The target is the archaeal CRISPR type III-B/RAMP module-associated protein Cmr5.

Target sequence: MDYIDYVIEYGKKLESKKLQCKNIDAFVRRAEDFPSLVAQEGLVPAMTFYYAKAEGKVNNLESAECDEVENEGKGYSVYLMFLTDVLNKFGNIKCNNSLECIKEVRKNELIITRKILPILIEMKKVAKMID

Starting minibinder sequence: GKDKMRELLSAVRAAARQIREDGDEAVPVTLDGILSDDDVDEDDPLGRIVNSGFWLTVEPVDGDVEVFLIDLDTGEEVEVSLEEALDFVEEQIQ

Structure prediction before any mutation:
């Protein structure tokens, strides 16, 4: 699967969520911040930080409450669900929750980062375009 | 600035030593902050990337050492030889 096609399809879900809610500012902020945090701190520390902010929770975009995508202090759990999907589809690992994903990413952090970082950047661009 | 370029130069050289001496497979180079320099040649792919945020690794390739960069704003990927990367950074310092 081409990751551009994946990001476009996820973008369609974001557009639908924006129509359902007032905005998607929280998701946009998380998508803007995460790639920079990865570059500055590394993928595992960036993931750990977002998981701590989400209090260990992940949330599906489509079923998440609007506050979770509108409130700029939130959006961590929705972004982490997006990230989990990217890791499984493009990161050549299998993981279903935060600690499992961190454990698997640590095994090959730099290679996984190289594979997924362009995808995370493309999502940032699409999210900003929709916003 | 020149201080961030000197920091980048030192970090890339250190990463190359880790690969050559310790046998590491890939070494990330992380810097605090964004390298910004109004005089950087934007027609040069390296010039465009260093004026934005970037992710950089130094990697062994077929007995050589190469530098791989990803532009955090555009997603542009650039792979250059260690020598080309060092020459570019040294030019920014002068």
């Amino acid at each position: 699967m081409d990751y551009i096609d994946y990001v476009i399809e996820y973008g369609k879900k974001l557009e639908s969520k924006k129509l359902q809610c007032k905005n998607i500012d929280a998701f946009v902020r998380r998508a803007e911040d995460f790639p920079s945090l990865v570059a500055q701190e590394g993928l595992v520390p960036a993931m750990t930080f977002y998981y701590a902010k989400a209090e260990g929770k992940v949330n599906n975009l489509e079923s998440a409450e609007c506050d979770e995508v509108e409130n700029e202090g939130k959006g961590y759990s929705v972004y982490l669900m997006f990230l989990t999907d990217v890791l499984n589809k493009f990161g050549n690992i299998k993981c279903n929750n935060s600690l499992e994903c961190i454990k698997e990413v640590r095994k090959n952090e730099l290679i996984i980062t190289r594979k997924i970082l362009p995808i995370l950047i493309e999502m940032k661009k699409v999210a900003k375009m929709i916003d | 600035g020149k201080d961030k370029m000197r920091e980048l130069l030192s970090a890339v050289r250190a990463a190359a030593r880790q690969i050559r001496e310790d046998g590491d497979e890939a070494v990330p180079v992380t810097l605090d902050g964004i390298l910004s320099d109004d005089d950087v040649d934007e027609d040069d792919p390296l010039g465009r990337i260093v004026n934005s945020g970037f992710w950089l690794t130094v990697e062994p390739v077929d007995g050589d050492v190469e530098v791989f960069l990803i532009d955090l704003d555009t997603g542009e990927e650039v792979e250059v030889s260690l020598e080309e990367a060092l020459d570019f950074v040294e030019e920014q310092i002068q």

All structures and outcomes here are computed predictions, not laboratory measurements.

Q: What do the binder mutations F54K and D73N do to the starting design?

A: The variant ranks lower and is dropped. Binder F54 only grazes target A39, while D73, in a loop, forms a salt bridge with target K124. Neutral asparagine cannot keep that charge pairing, a plausible cost, but the new complex is too uncertain to show its contacts.

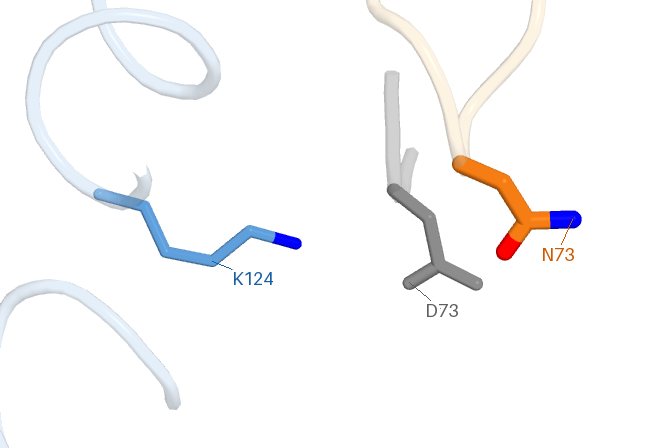
Binder mutation D73N beside target K124, with the old side chain gray, the new one orange and the target residue blue. Dashes in these pictures mark polar contacts in a single prediction; a bond that most other predictions lack is treated as absent in the text.

Q: How does the starting binder fare with F68Y and L72P?

A: Predicted binding is weaker, so neither is kept. Binder F68 rests against target R114, and L72 contacts target A39 and L117 while its backbone hydrogen-bonds to K124. The variant cannot be placed reliably. Proline may distort the loop, though its effect is not separated from the tyrosine's.

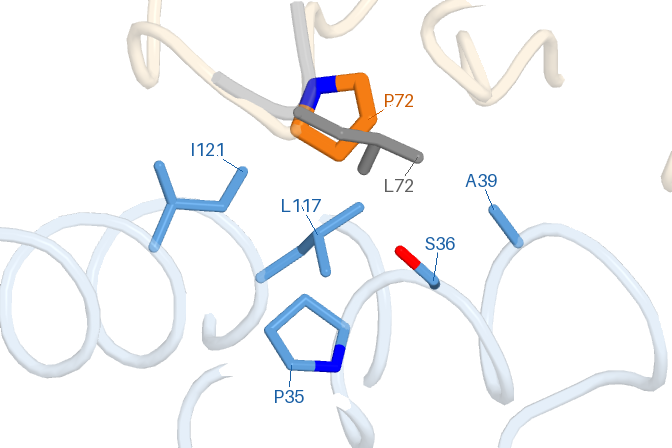
L72P with target P35, S36, A39, L117 and I121.

Q: What about W55Y with A85F?

A: This variant ranks higher and becomes the best design so far. On the binder's second strand, tyrosine keeps tryptophan's contacts with target A39, T113 and L117 but leaves R114, suggesting that a smaller ring suffices. Binder position 85, in a helix, has no lasting target contact either way. Neither mutation can be credited alone.

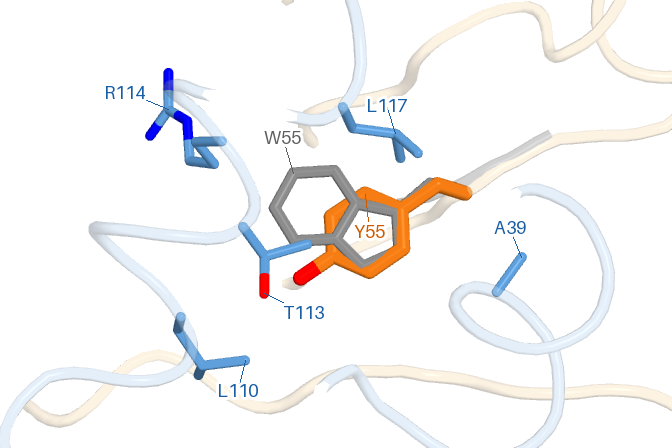
W55Y among target A39, L110, T113, R114 and L117.

Q: What happens when P60L and T74S are added?

A: Predicted binding is stronger, and both are carried forward. Binder loop residue 74 keeps its backbone hydrogen bond to target K125, while strand residue 60 has no steady hold on the target before or after. These contacts do not explain the gain.

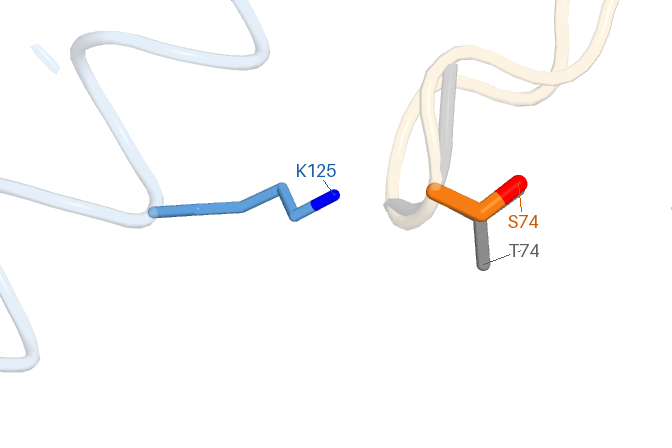
T74S beside target K125.

Q: How does that design respond to L31Q and Y55E?

A: It ranks far lower, and the pair is discarded. Binder L31 has no stable target contact, but Y55 covers target A39, T113 and L117. A charged glutamate probably suits that largely nonpolar patch poorly, although no dependable bound structure emerges to confirm it.

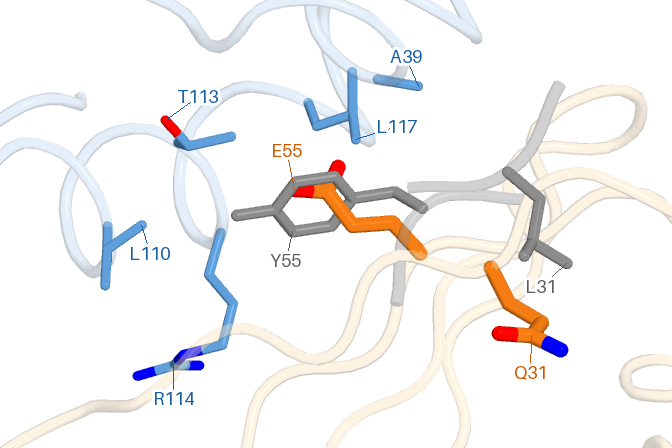
Y55E and L31Q, with target A39, T113 and L117 among the residues shown.

Q: What if the best design so far takes F68Y and E77V?

A: The variant ranks lower and is set aside. Binder Y68 lies against target R114 as phenylalanine does, and V77 settles onto target P118, which glutamate only brushes. With packing preserved or increased, the contacts leave the decline unexplained.

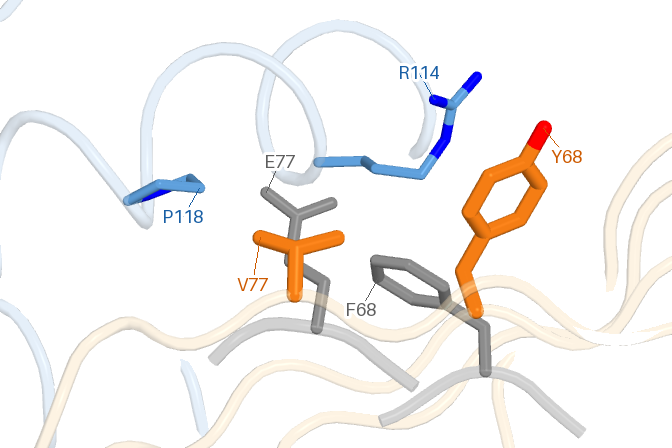
F68Y and E77V with target R114 and P118.

Q: What comes of replacing two binder acids with amides, D73N and E77Q?

A: Predicted binding is weaker, so the acids stay. Binder Q77 gains packing against target P118, but N73 loses the salt bridge and merely skims target I121, K124 and K125. The missing charge pair is a likely cause.

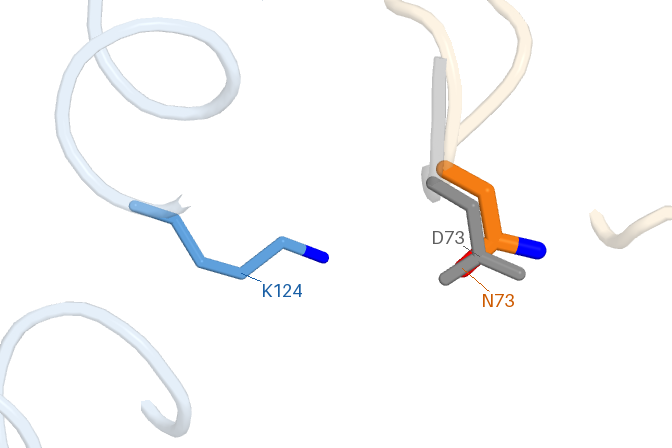
D73N next to target K124.

Q: How do F68E and L72M compare with the best design so far?

A: They rank far lower and are not kept. Binder E68 still touches target R114 and adds a salt bridge to it. Binder M72 retains the backbone bond to target K124 and spreads from A39 onto P35, L117 and I121. However, binder D73 loses its salt bridge to target K124. That loss, or the removal of the aromatic ring, may outweigh the added contacts.

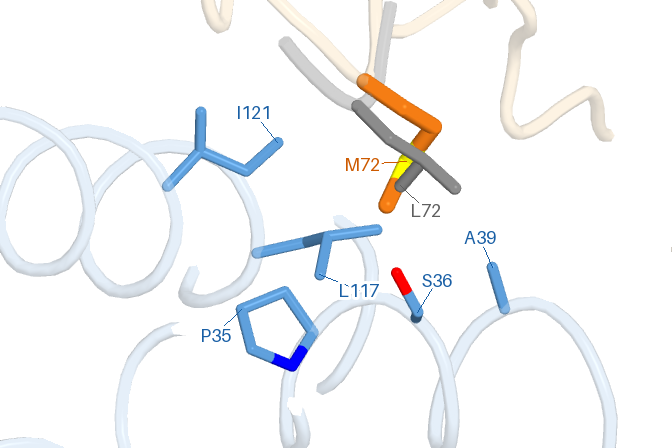
L72M with target P35, S36, A39, L117 and I121.

Q: What is the effect of I70Q with G75D?

A: Predicted binding is much weaker, and both are dropped. Binder I70, on the third strand, sits on target L117 and P118, whereas glutamine brings a polar group to L117 and I121. Binder position 75 goes from grazing target I121 to placing a negative charge near target E122, and binder S74 loses its hydrogen bond to target K125. Charge repulsion and a poorer hydrophobic match could both contribute.

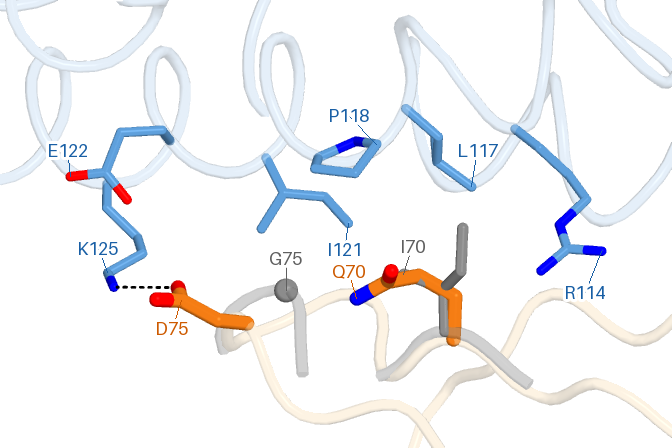
I70Q and G75D with target L117, P118, I121, E122 and K125.

Q: And if the binder carries F68Q and L72E?

A: It ranks far lower, leaving the best design so far unchanged. The ring against target R114 and the leucine against target A39 both give way to polar side chains. Lost nonpolar packing is a reasonable guess, but the variant's placement is too uncertain to tell.

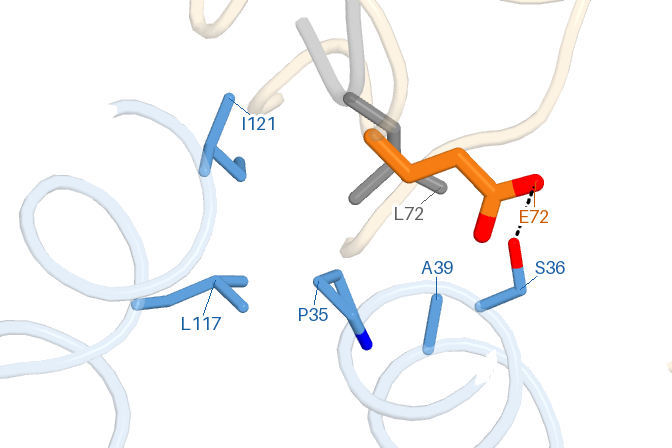
L72E with target P35, S36, A39, L117 and I121.

Q: Where does a variant with F54T and D73Y land?

A: Far lower in the ranking, so it is discarded. Binder position 54 loses its faint touch on target A39, and Y73 trades the salt bridge with target K124 for glancing contact with I121 and K125. Binder A26 and I70 gain contacts with target L110 and R114, respectively, which apparently cannot compensate.

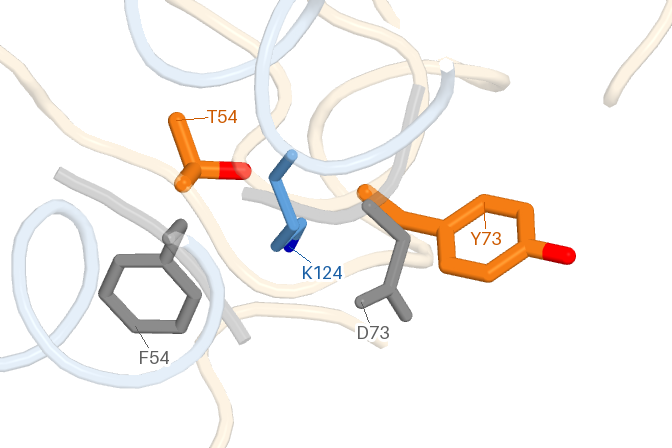
D73Y and F54T, shown with target K124.

Q: What do D44N and L69A do?

A: The variant ranks higher and is now the best design so far. Neither binder position, in a loop and the third strand respectively, steadily touches the target before or after. Elsewhere, binder I70 shifts from target L117 to I121, binder L72 picks up target L117, and binder E79 forms a salt bridge with target R114. The benefit may therefore be indirect, through how the binder sits.

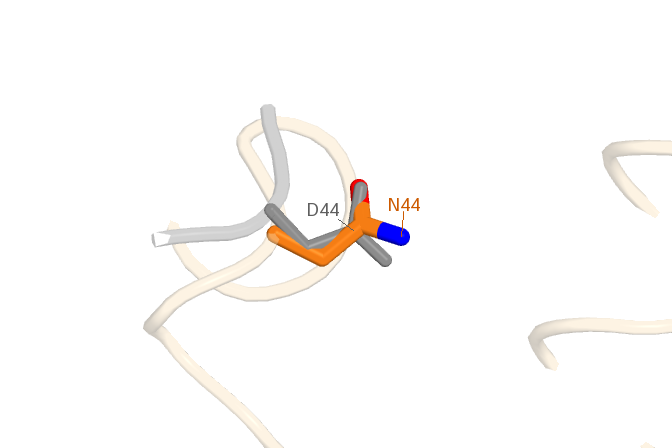
D44N, with no target residue near enough to draw.

Q: How does this design fare with N51S and T57S?

A: Predicted binding is weaker, and neither is retained. Binder positions 51, in a helix, and 57, on the second strand, lack persistent target contacts in both designs. Binder A26 gains contact with target L110, which does not account for the decline.

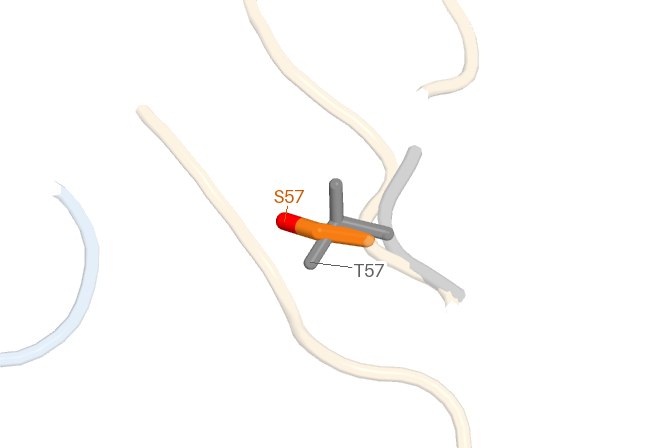
T57S, with no target residue close enough to show.

Q: What if T57S is paired with G33I?

A: This variant ranks lower and is dropped. Neither serine 57 nor the binder's loop position 33 engages the target consistently. Binder A26 reaches target L110, while binder L72 lets go of target L117, a possible cost.

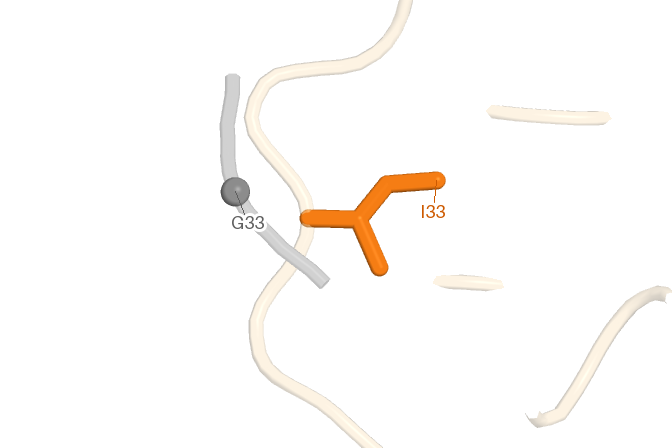
G33I, with no target residue within drawing range.

Q: What about T57S with E77T?

A: Predicted binding is much weaker, so the pair is rejected. Binder S57 now meets target R114 as binder E59 loses its packing there, and position 77 still only brushes target P118. Binder I70 moves from target I121 to R114 and L117, and binder A26 touches target L110. The salt bridge from binder D73 to target K124 disappears, which may help explain the size of the drop.

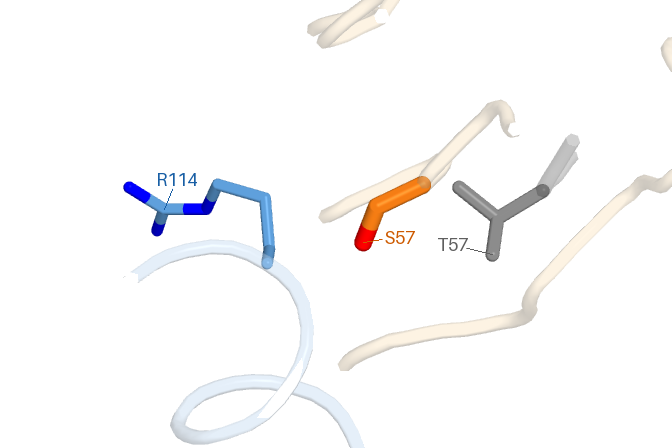
T57S beside target R114.

Q: What follows from P28S and V78A?

A: The variant ranks far lower and is not kept. Binder S28, on the first strand, contacts target L110 as proline does, and position 78 has no steady target contact either way. Binder A26 and I70 rearrange as in the previous variant, while binder D73 and E79 lose their salt bridges to target K124 and R114. The original residues may help hold the strands in position.

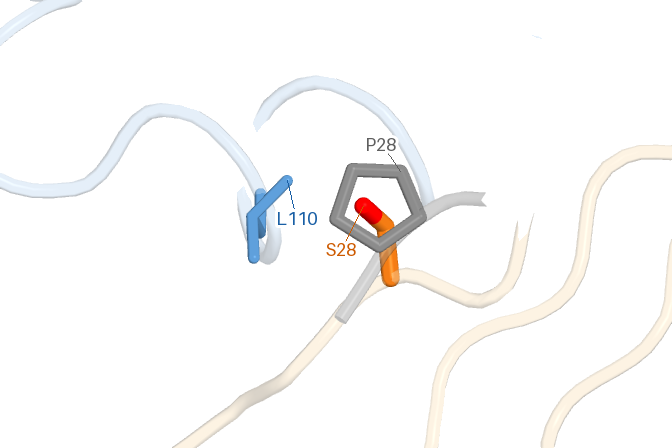
P28S beside target L110.

The best design overall carries D44N, W55Y, P60L, L69A, T74S and A85F. It ranks far higher than the start, and its interface is predicted with confidence.

Final sequence: GKDKMRELLSAVRAAARQIREDGDEAVPVTLDGILSDDDVDEDNPLGRIVNSGFYLTVELVDGDVEVFAIDLDSGEEVEVSLEEFLDFVEEQIQ

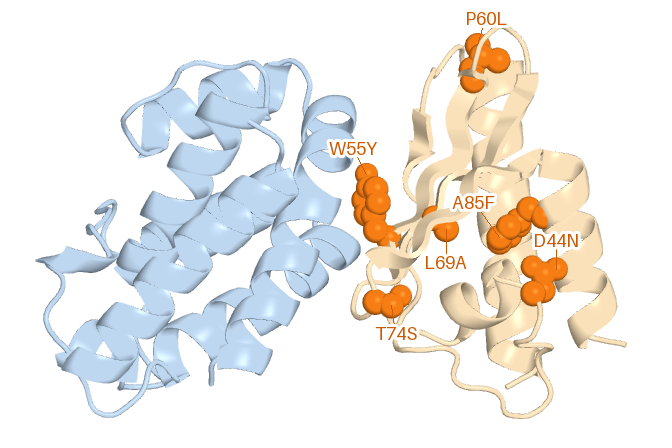
The whole final complex, with the target pale blue, the binder pale orange and the side chains that differ from the start as orange spheres.

The predictions favor a binder that lays nonpolar side chains across Cmr5's helices. Binder Y55 supplies an aromatic ring for target A39, T113 and L117, and binder F68 another for target R114. Aliphatic binder residues cover the neighboring surface: I70 on target P118 and I121, L72 on target P35 and L117, and P28 on target L110. Binder T30 also rests against target Q40.

Around this patch, the predictions favor acids facing the target's basic residues: binder D73 for target K124, and binder E59 and E79 for target R114. The backbones of binder L72 and S74 hydrogen-bond to target K124 and K125, respectively.

They disfavor variants that remove the charge at binder position 73, put glutamate at 55, 68 or 72 or glutamine at 68 or 70, or place an acid near target E122. Variants with F68Y, L72P, L72M, T57S or P28S also rank lower, sometimes despite added contacts. Because the mutations all come in pairs, each preference at a single position remains an inference.